# Designing a minibinder for a Pseudomonas MarR regulator

The target is a MarR family transcriptional regulator from Pseudomonas.

Target sequence: MLDLKNPATQQAAMEAFFFGYQAFTAKADEMLERRGCSRVHQRIVFFIARYPGLSVTELLSVLGVSKQALNAPLRQLVAMDLVQSAAPDSDKRKRLLALTPEGIKFEQALRREQVKLLQRVFREAGQEAVDGWLAVNEALGQTRQSLAKPVAGHEEPI

Starting binder sequence: MSEFEKDKEEFIGMFKKFKEEGGEEMEKAFLDFNADFLFLDKNDEGTQKVAKKIFNDENGEEIARKFFDKWMLDEDFDDFDKFLKEQ

This is the structural model for those sequences.
Amino acid sequence: MLDLKNPATQQAAMEAFFFGYQAFTAKADEMLERRGCSRVHQRIVFFIARYPGLSVTELLSVLGVSKQALNAPLRQLVAMDLVQSAAPDSDKRKRLLALTPEGIKFEQALRREQVKLLQRVFREAGQEAVDGWLAVNEALGQTRQSLAKPVAGHEEPI
Amino acid sequence: MSEFEKDKEEFIGMFKKFKEEGGEEMEKAFLDFNADFLFLDKNDEGTQKVAKKIFNDENGEEIARKFFDKWMLDEDFDDFDKFLKEQ
């Protein structure tokens, strides 16, 4: 059992989380940079891919960012023909978001590289470590549940 | 200058270009630009009224700055008719 009151154990956990995340994003960051994009662009296309028909308001909520932080990156993705934005006839003040065919390819390419890394690392670490990693990260994610509500997987698409 | 202020000045700069050239064609172009830049529905009557007020009013830049701030900073802002009455 880890001694979480030990300062060395605390430091090691924080460093592992930090450097693990850097490694996880490294290849995707290179791919994004070549397109003039950043991690915010990846997060945008990731959530639009997961929830087709997501409104701009819902995207703001899922990302946990302001309109100011979202507007320019989203506009860039539309200009690059990776994201399309349309207003449905039934609610003229809403814009609904979807990936274009090129946006789907873009998102899939980024995600594929991160999945490749995870598959290799999970194989090397073994099932017990993966189960622990999932449990820890699920618990961490739950600490934010009172701050923002993600789109549930059983909700109907727009 | 902050990213928010840079974004606002880009919006205002484009408004000024449309206004300077003027005319019905530029009004239509500004209506489309306003909706696209702010992710508004260009077919929405309120959105069109705001864009037309901004384009045609002698104080259009001031109205544009107020609208940009209100839309971008006030999460609950959705009553464009009320906004227009205050202009």
């Amino acid at each position: 059992m880890l001694d979480l009151k030990n300062p060395a154990t605390q430091q090691a956990a924080m460093e592992a989380f930090f450097f693990g995340y850097q490694a996880f994003t490294a290849k995707a960051d290179e791919m994004l940079e070549r397109r003039g994009c950043s991690r915010v662009h990846q997060r945008i296309v990731f959530f639009i891919a997961r929830y087709p028909g997501l409104s701009v308001t819902e995207l703001l909520s899922v990302l946990g960012v302001s309109k100011q932080a979202l507007n320019a990156p989203l506009r860039q993705l539309v200009a690059m023909d990776l994201v399309q934005s349309a207003a449905p006839d039934s609610d003229k003040r809403k814009r609904l978001l979807a990936l274009t065919p090129e946006g789907i390819k873009f998102e899939q390419a980024l995600r594929r590289e991160q999945v490749k890394l995870l598959q290799r690392v999970f194989r090397e670490a073994g099932q017990e470590a993966v189960d622990g990693w999932l449990a820890v990260n699920e618990a961490l994610g739950q600490t934010r549940q009172s701050l923002a509500k993600p789109v549930a997987g059983h909700e109907e698409p727009i | 200058m902050s990213e928010f202020e840079k974004d606002k000045e880009e919006f205002i700069g484009m408004f000024k270009k449309f206004k300077e050239e003027g005319g019905e064609e530029m009004e239509k172009a500004f209506l489309d630009f306003n909706a696209d830049f702010l992710f508004l529905d260009k077919n929405d009557e309120g959105t069109q009224k705001v864009a037309k007020k901004i384009f045609n009013d002698e104080n259009g830049e001031e109205i544009a700055r107020k609208f940009f701030d209100k839309w971008m900073l006030d999460e609950d802002f959705d009553d464009f008719d009320k906004f227009l009455k205050e202009q």

All structures and effects on binding described here are computed predictions, not measurements.

## Design 1

Problem: The starting binder is the first working design, the standard for comparison. What do the loop swaps F39T and D44L do to it?

Solution: They bring a predicted loss. The binder's Phe39 nestles among the target's Val56, Asn71, Leu74, Arg75 and Val78, while its Asp44 rests against target Arg93. The variant has no reliable placement on the target. Threonine may be too small for that largely hydrophobic patch, and leucine removes a negative charge beside an arginine.

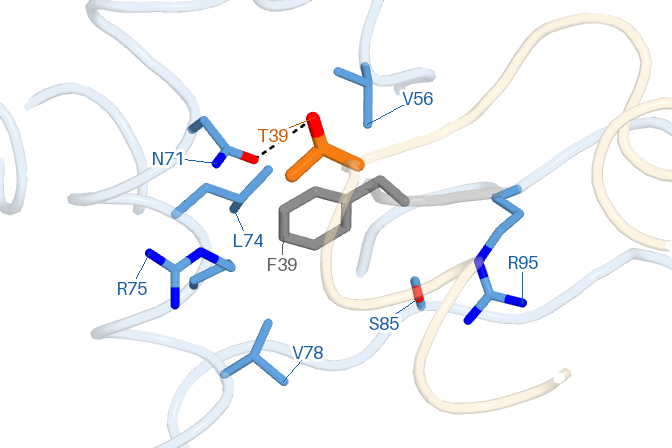
F39T by target Val56, Asn71, Leu74, Arg75 and Val78, with the old side chain gray, the new one orange and target residues blue. Each close-up shows one of several predicted models, with close polar atoms joined by dashes; the description keeps to bonds found in a majority of the models.

## Design 2

Problem: How does the binder fare with A35S in helix 2 and D44E and E75R in loops?

Solution: It underperforms in silico, and its position becomes uncertain. Binder Ala35 and Glu75 only graze target Arg95 and Lys67, respectively. Asp44's replacement stays acidic, but arginine at 75 could repel the target's lysine.

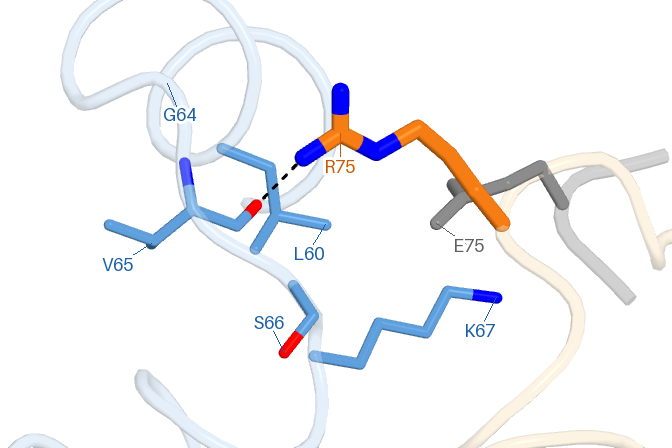
E75R near target Leu60, Ser66 and Lys67.

## Design 3

Problem: What follows from the helix swaps E10W, A35W and W71E?

Solution: A large predicted loss, with no dependable model of the complex. Binder Glu10 loses the charge that pairs with target Arg75, and position 35 gains bulk beside target Arg95. Binder Trp71 lies against target Lys67 and hydrogen-bonds to it through the backbone; glutamate suits the lysine's charge but offers no ring to cover its hydrocarbon stem.

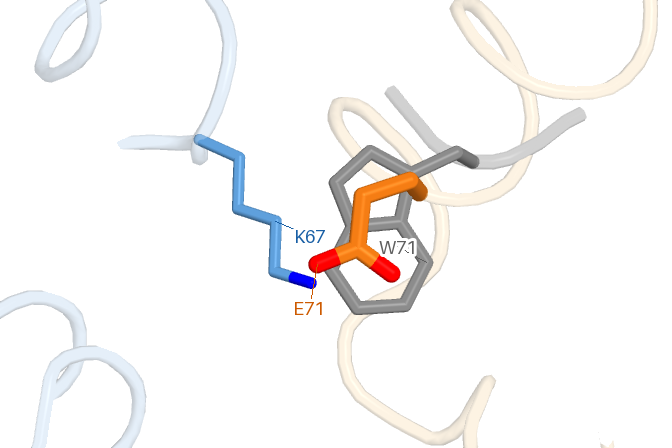
W71E beside target Lys67.

## Design 4

Problem: How do F4L and E10L in helix 1, plus L40V in a loop, compare with the working design?

Solution: They make a poorer predicted binder that cannot be placed with confidence. Binder Phe4 brushes target Gln68, and leucine at 10 cannot keep the salt bridge to target Arg75. Binder Leu40 bonds to target Arg95 through its backbone, which a branched valine might reposition.

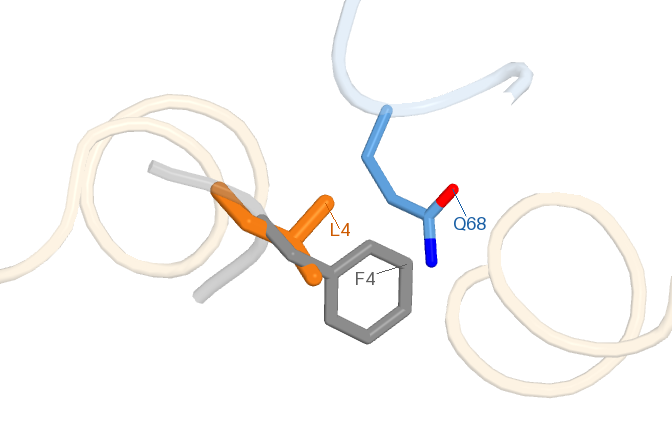
F4L beside target Gln68.

## Design 5

Problem: What happens with E10P, D36E and E75I?

Solution: The design is expected to be a much weaker binder, and its docking is unresolved. Proline may distort helix 1 where it faces target Arg75. Glutamate lengthens binder Asp36, the helix 2 salt-bridge partner of target Arg95, and isoleucine removes an acid near target Lys67. Any of these could contribute.

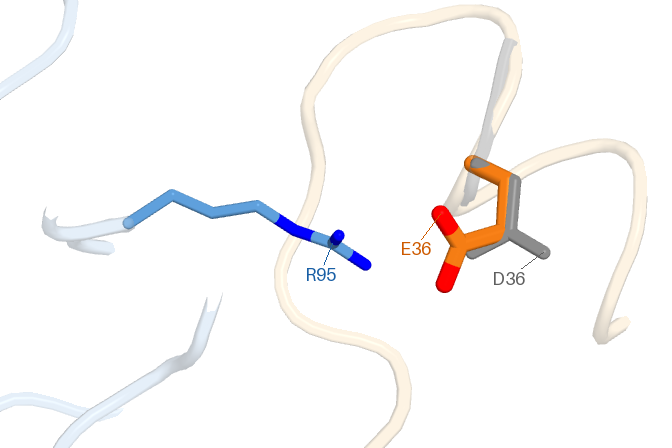
D36E by target Arg95, with the variant overlaid on the earlier design's pose.

## Design 6

Problem: F4Y, W71Y and E75D each keep a side chain within its chemical family. What is their joint effect?

Solution: The design underperforms badly in silico, leaving no trustworthy pose. Binder position 4 gains a hydroxyl near target Gln68, while 71 and 75 shrink beside target Lys67. The old contacts do not explain so large a drop.

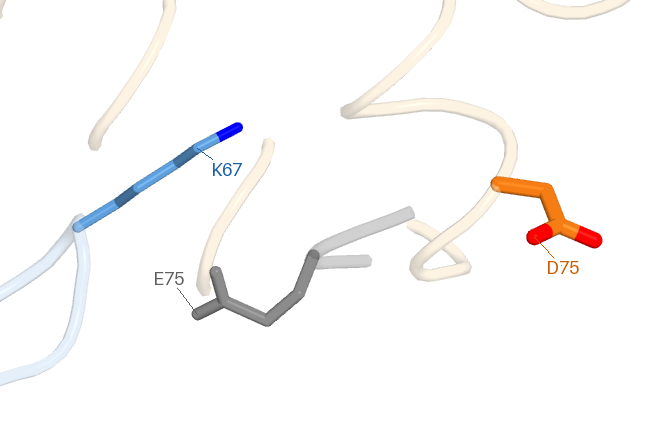
E75D by target Lys67, with the variant superposed on the earlier design's pose.

## Design 7

Problem: What comes of three neighboring loop swaps, F39T, L40D and D41Q?

Solution: A predicted loss, with the binder's location in doubt. The Phe39 ring is gone again, Leu40 becomes charged next to target Arg95, and Asp41 loses its charge while skirting target Lys92, Arg93 and Arg95. F39T is shared with design 1, making it a suspect, though it is isolated in neither.

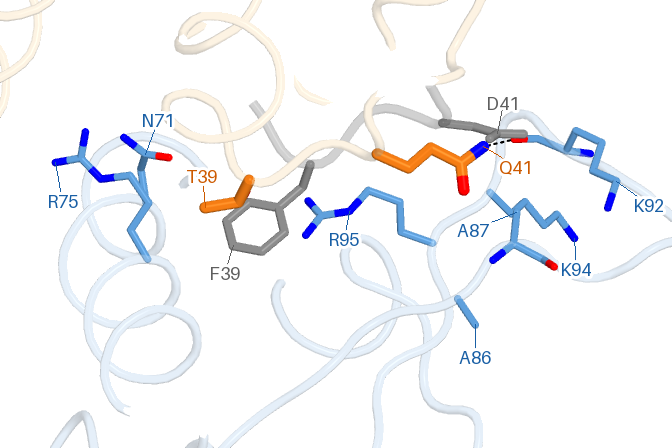
F39T and D41Q among target Asn71, Arg75, Lys92 and Arg95.

## Design 8

Problem: How does the binder respond to F37W in helix 2 and L40W in the following loop?

Solution: It becomes a far poorer predicted binder, without a settled pose. Binder Phe37 leans on target Arg75, and the backbones of Phe37 and Leu40 bond to target Asn71 and Arg95, respectively. Two bulky rings may push this segment out of position.

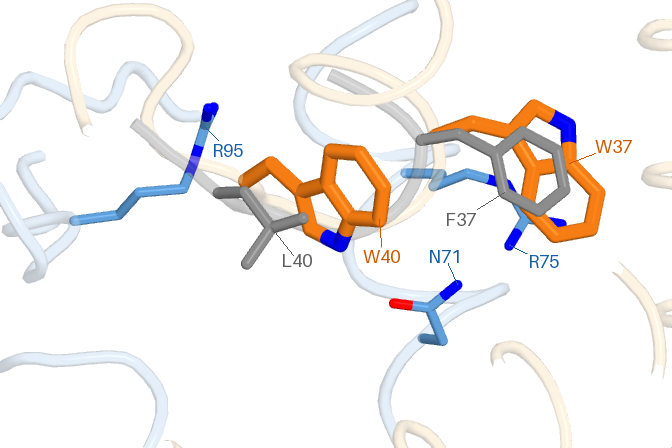
F37W and L40W with target Asn71, Arg75 and Arg95.

## Design 9

Problem: What do E10D, L38Q and F39M do together?

Solution: They cause a large predicted loss, and no reliable complex emerges. The binder's acid facing target Arg75 shortens, and Leu38, in marginal contact with target Asn71, turns polar. Methionine keeps position 39 hydrophobic but may fill the patch around target Val56 and Leu74 less well than a flat ring.

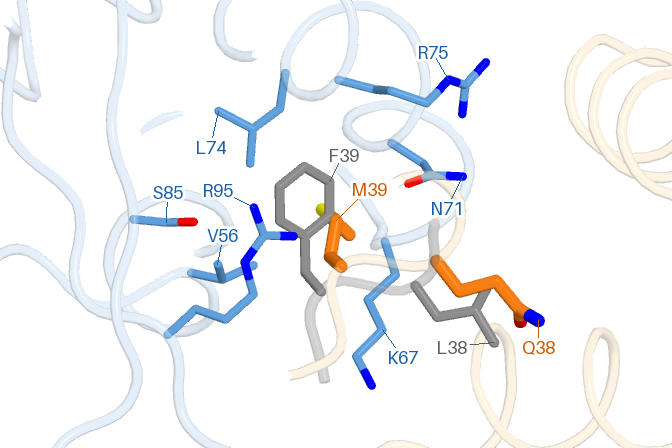
F39M and L38Q near target Val56, Asn71, Leu74 and Arg75.

## Design 10

Problem: What if E10D is paired with the loop swap N43K?

Solution: Predicted binding is about unchanged, so the working design stays. Binder Asp10 loses the salt bridge to target Arg75, and Lys43 loses asparagine's faint contact with target Lys92. Meanwhile, the binder's Phe37 backbone gains a hydrogen bond to Arg75. The salt bridge appears dispensable here, which points toward L38Q or F39M as the trouble in design 9.

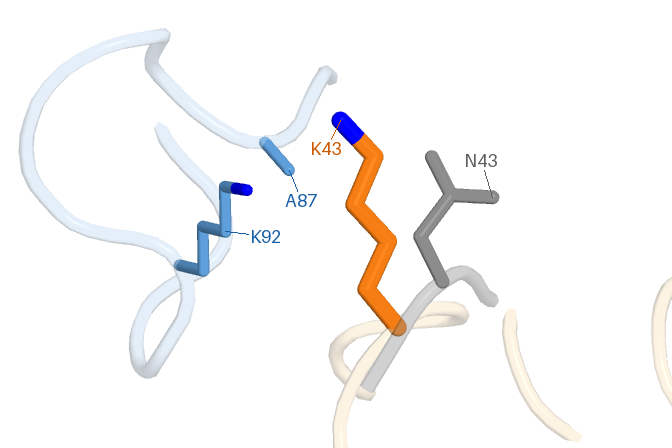
N43K near target Ala87 and Lys92.

## Design 11

Problem: How do D44E, M72H and D74Y fare?

Solution: The result is expected to be a much weaker binder, with no credible placement. Binder Met72, in helix 4, fits against target Lys67, Gln68 and Asn71, and a rigid, polar histidine may not match that fit. The other swaps lengthen the acid by target Arg93 and remove one at the fringe of Lys67.

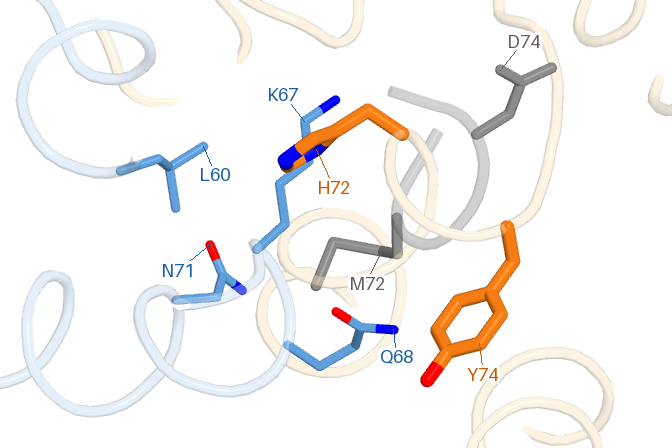
M72H and D74Y near target Lys67, Gln68 and Asn71, with the variant overlaid on the earlier design's pose.

## Design 12

Problem: What is the effect of D7K in helix 1 and M72I in helix 4?

Solution: The pair underperforms heavily in silico and leaves the docking uncertain. Binder Asp7 hydrogen-bonds to target Asn71 and forms a salt bridge with Arg75, which lysine would probably repel. Isoleucine at 72 lacks methionine's flexible reach.

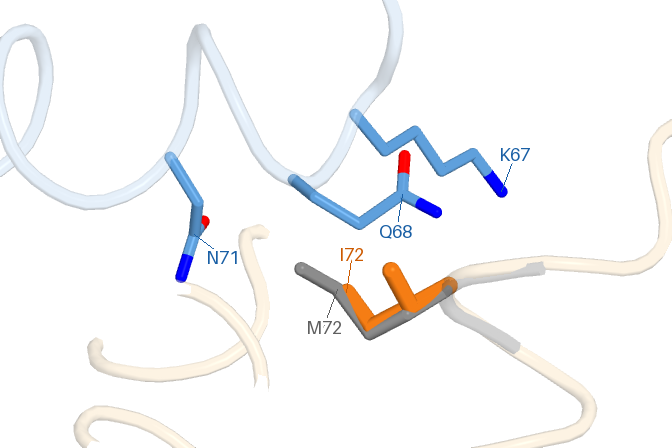
M72I by target Lys67, Gln68 and Asn71, with the variant superposed on the earlier design's pose.

## Design 13

Problem: What results from L38Q, F39I and M72D?

Solution: A far poorer predicted binder, lacking a dependable pose. Position 38 turns polar, isoleucine replaces the ring on the target's hydrophobic patch, and a short acid replaces the methionine against target Lys67, Gln68 and Asn71. Disturbing both packing sites plausibly explains the drop.

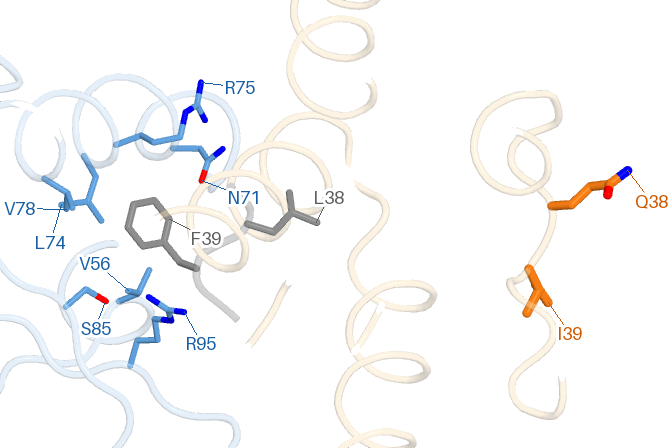
F39I and L38Q near target Val56, Asn71, Leu74 and Val78, with the variant overlaid on the earlier design's pose.

## Design 14

Problem: How does the working design take E10K and F37V?

Solution: With a large predicted loss and no reliable placement. Both binder positions face target Arg75. Lysine brings a like charge toward it, and valine removes the ring that rests on it. The starting binder remains the working design.

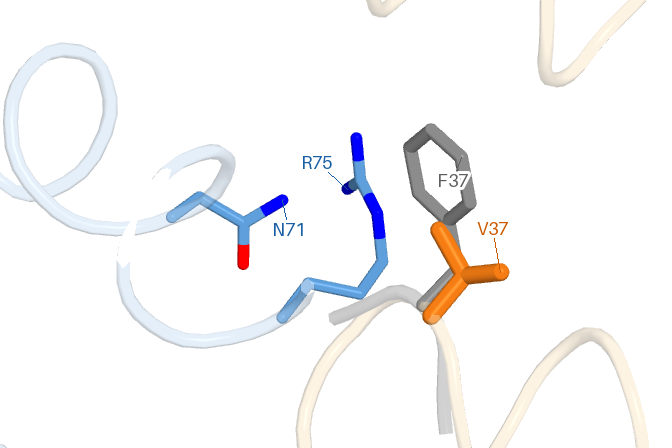
F37V by target Asn71 and Arg75.

## Design 15

Problem: What do D7S in helix 1 and K28E in helix 2 do?

Solution: They bring a large predicted gain, and both carry into the new working design. Binder Ser7 hydrogen-bonds to target Arg75, replacing aspartate's salt bridge there and its bond to Asn71. Position 28 makes no steady target contact before or after.

Elsewhere, the binder's Ala35 backbone bonds to target Arg95, its Glu75 bonds to the backbone of target Lys67, and its Phe39 leaves target Asn71. A smaller residue at 7 may let the binder settle differently, while Glu28 may suit this positively charged site from a distance. Neither swap can be credited alone.

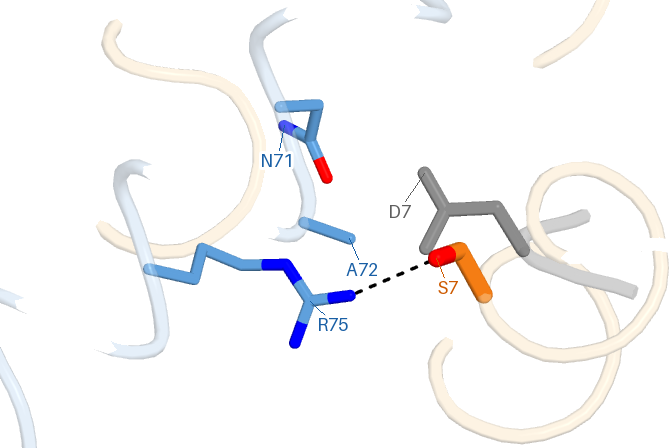
D7S by target Asn71, Ala72 and Arg75.

## Design 16

Problem: What happens when I12V, N34M and W71Y are added?

Solution: This design outperforms the working design in silico and replaces it, keeping all three swaps. Binder positions 12 and 34 have no lasting target contact in either form. Tyr71 retains tryptophan's backbone bond and packing with target Lys67 and also reaches Lys94.

The binder's Phe39 now forms a backbone-to-backbone bond with target Arg95, though its packing on Arg95 and Ala35's bond there disappear. Binder Leu40 meets target Arg93, and Asp41 meets Pro88. This closer loop fit may explain the predicted gain. W71Y also appears in design 6, so its worth may depend on the accompanying residues.

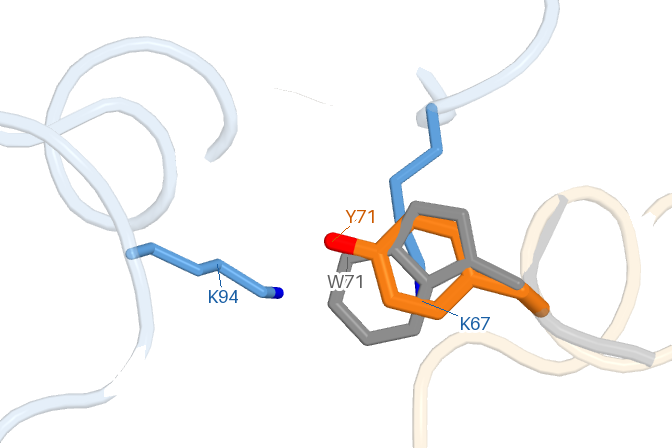
W71Y with target Lys67 and Lys94.

## Design 17

Problem: What do F4Y and F39Y, each adding a hydroxyl, do to the working design?

Solution: They produce a much poorer predicted binder whose position is unresolved. Binder Phe4 now lies against target Gln68, and Phe39 against Val56, Leu74, Arg75 and Val78. Burying a hydroxyl in that hydrophobic patch could be costly, but F4Y, shared with design 6, is also suspect.

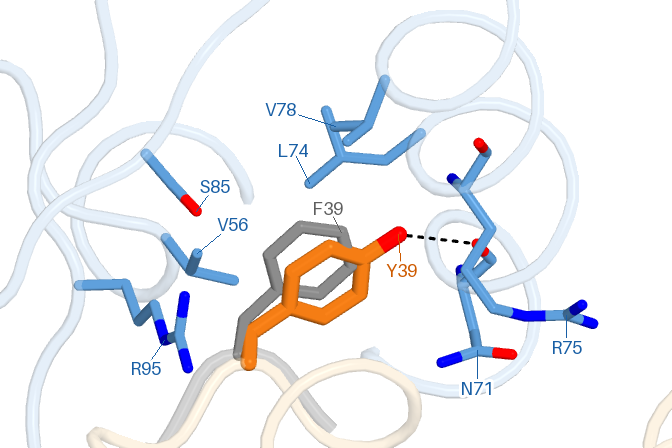
F39Y among target Val56, Leu74, Arg75 and Val78.

## Design 18

Problem: How do A35N, L40F and the helix 5 swap F80L fare?

Solution: The design is expected to be a weaker binder, and the swaps are dropped. Binder Asn35 gains a backbone bond to target Arg95 and Phe40 keeps one, but positions 40 and 80 both stop packing on target Arg93. Binder Phe39 trades its backbone bond with Arg95 for packing, and Asp41 loses both its contact with target Pro88 and its backbone bond with Arg93. The loop's grip seems to loosen.

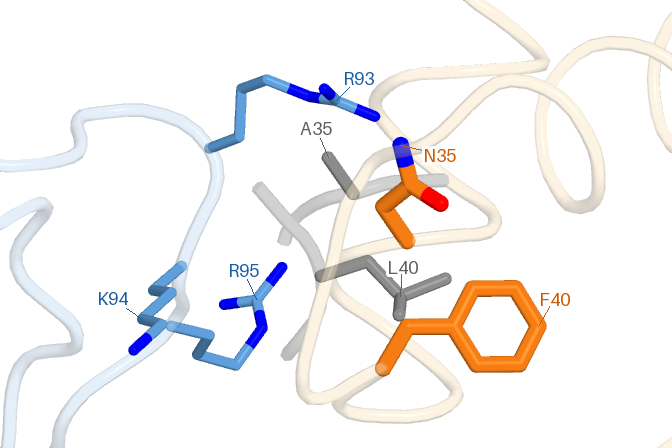
L40F and A35N by target Arg93, Lys94 and Arg95.

## What the target wants

The best overall is design 16, carrying D7S, I12V, K28E, N34M and W71Y. It is a far better predicted binder than the start, with a confidently modelled interface.

Final sequence: MSEFEKSKEEFVGMFKKFKEEGGEEMEEAFLDFMADFLFLDKNDEGTQKVAKKIFNDENGEEIARKFFDKYMLDEDFDDFDKFLKEQ

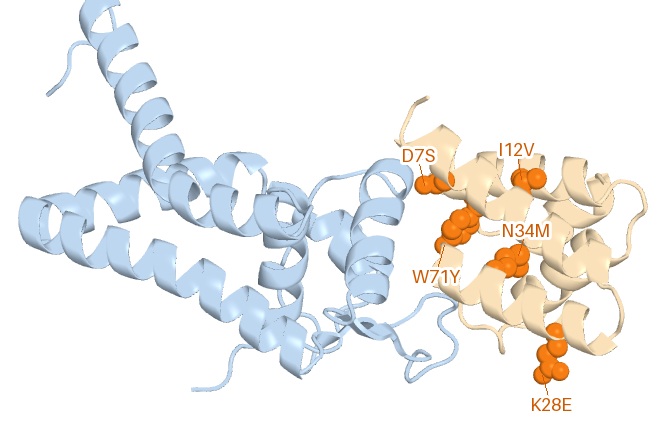
The final complex, with the target pale blue, the binder pale orange and side chains that differ from the start as orange spheres.

The predictions favor phenylalanine at binder position 39, on the patch formed by target Val56, Leu74, Arg75 and Val78. Binder residues 39 to 41 hold target Arg93 and Arg95 through backbone bonds, with Leu40 and Phe80 packing on Arg93. Acids complete that site: binder Asp36 pairs with Arg95, and Asp44 and Asp78 with Arg93.

Around target Arg75, the favored binder residues are a small, polar Ser7, an aromatic Phe37 and an acid at 10, whose salt bridge appears optional. Around target Lys67 and Gln68, they are an aromatic at 71, a flexible Met72, Glu75 and Phe4.

Because swaps always come in groups, individual preferences are inferences. With that caution, the predictions argue against replacing the binder's Phe39 or Met72, resizing Phe37 or Leu40, adding a hydroxyl to Phe4, or placing positive charges at 7, 10 or 75, opposite the target's own.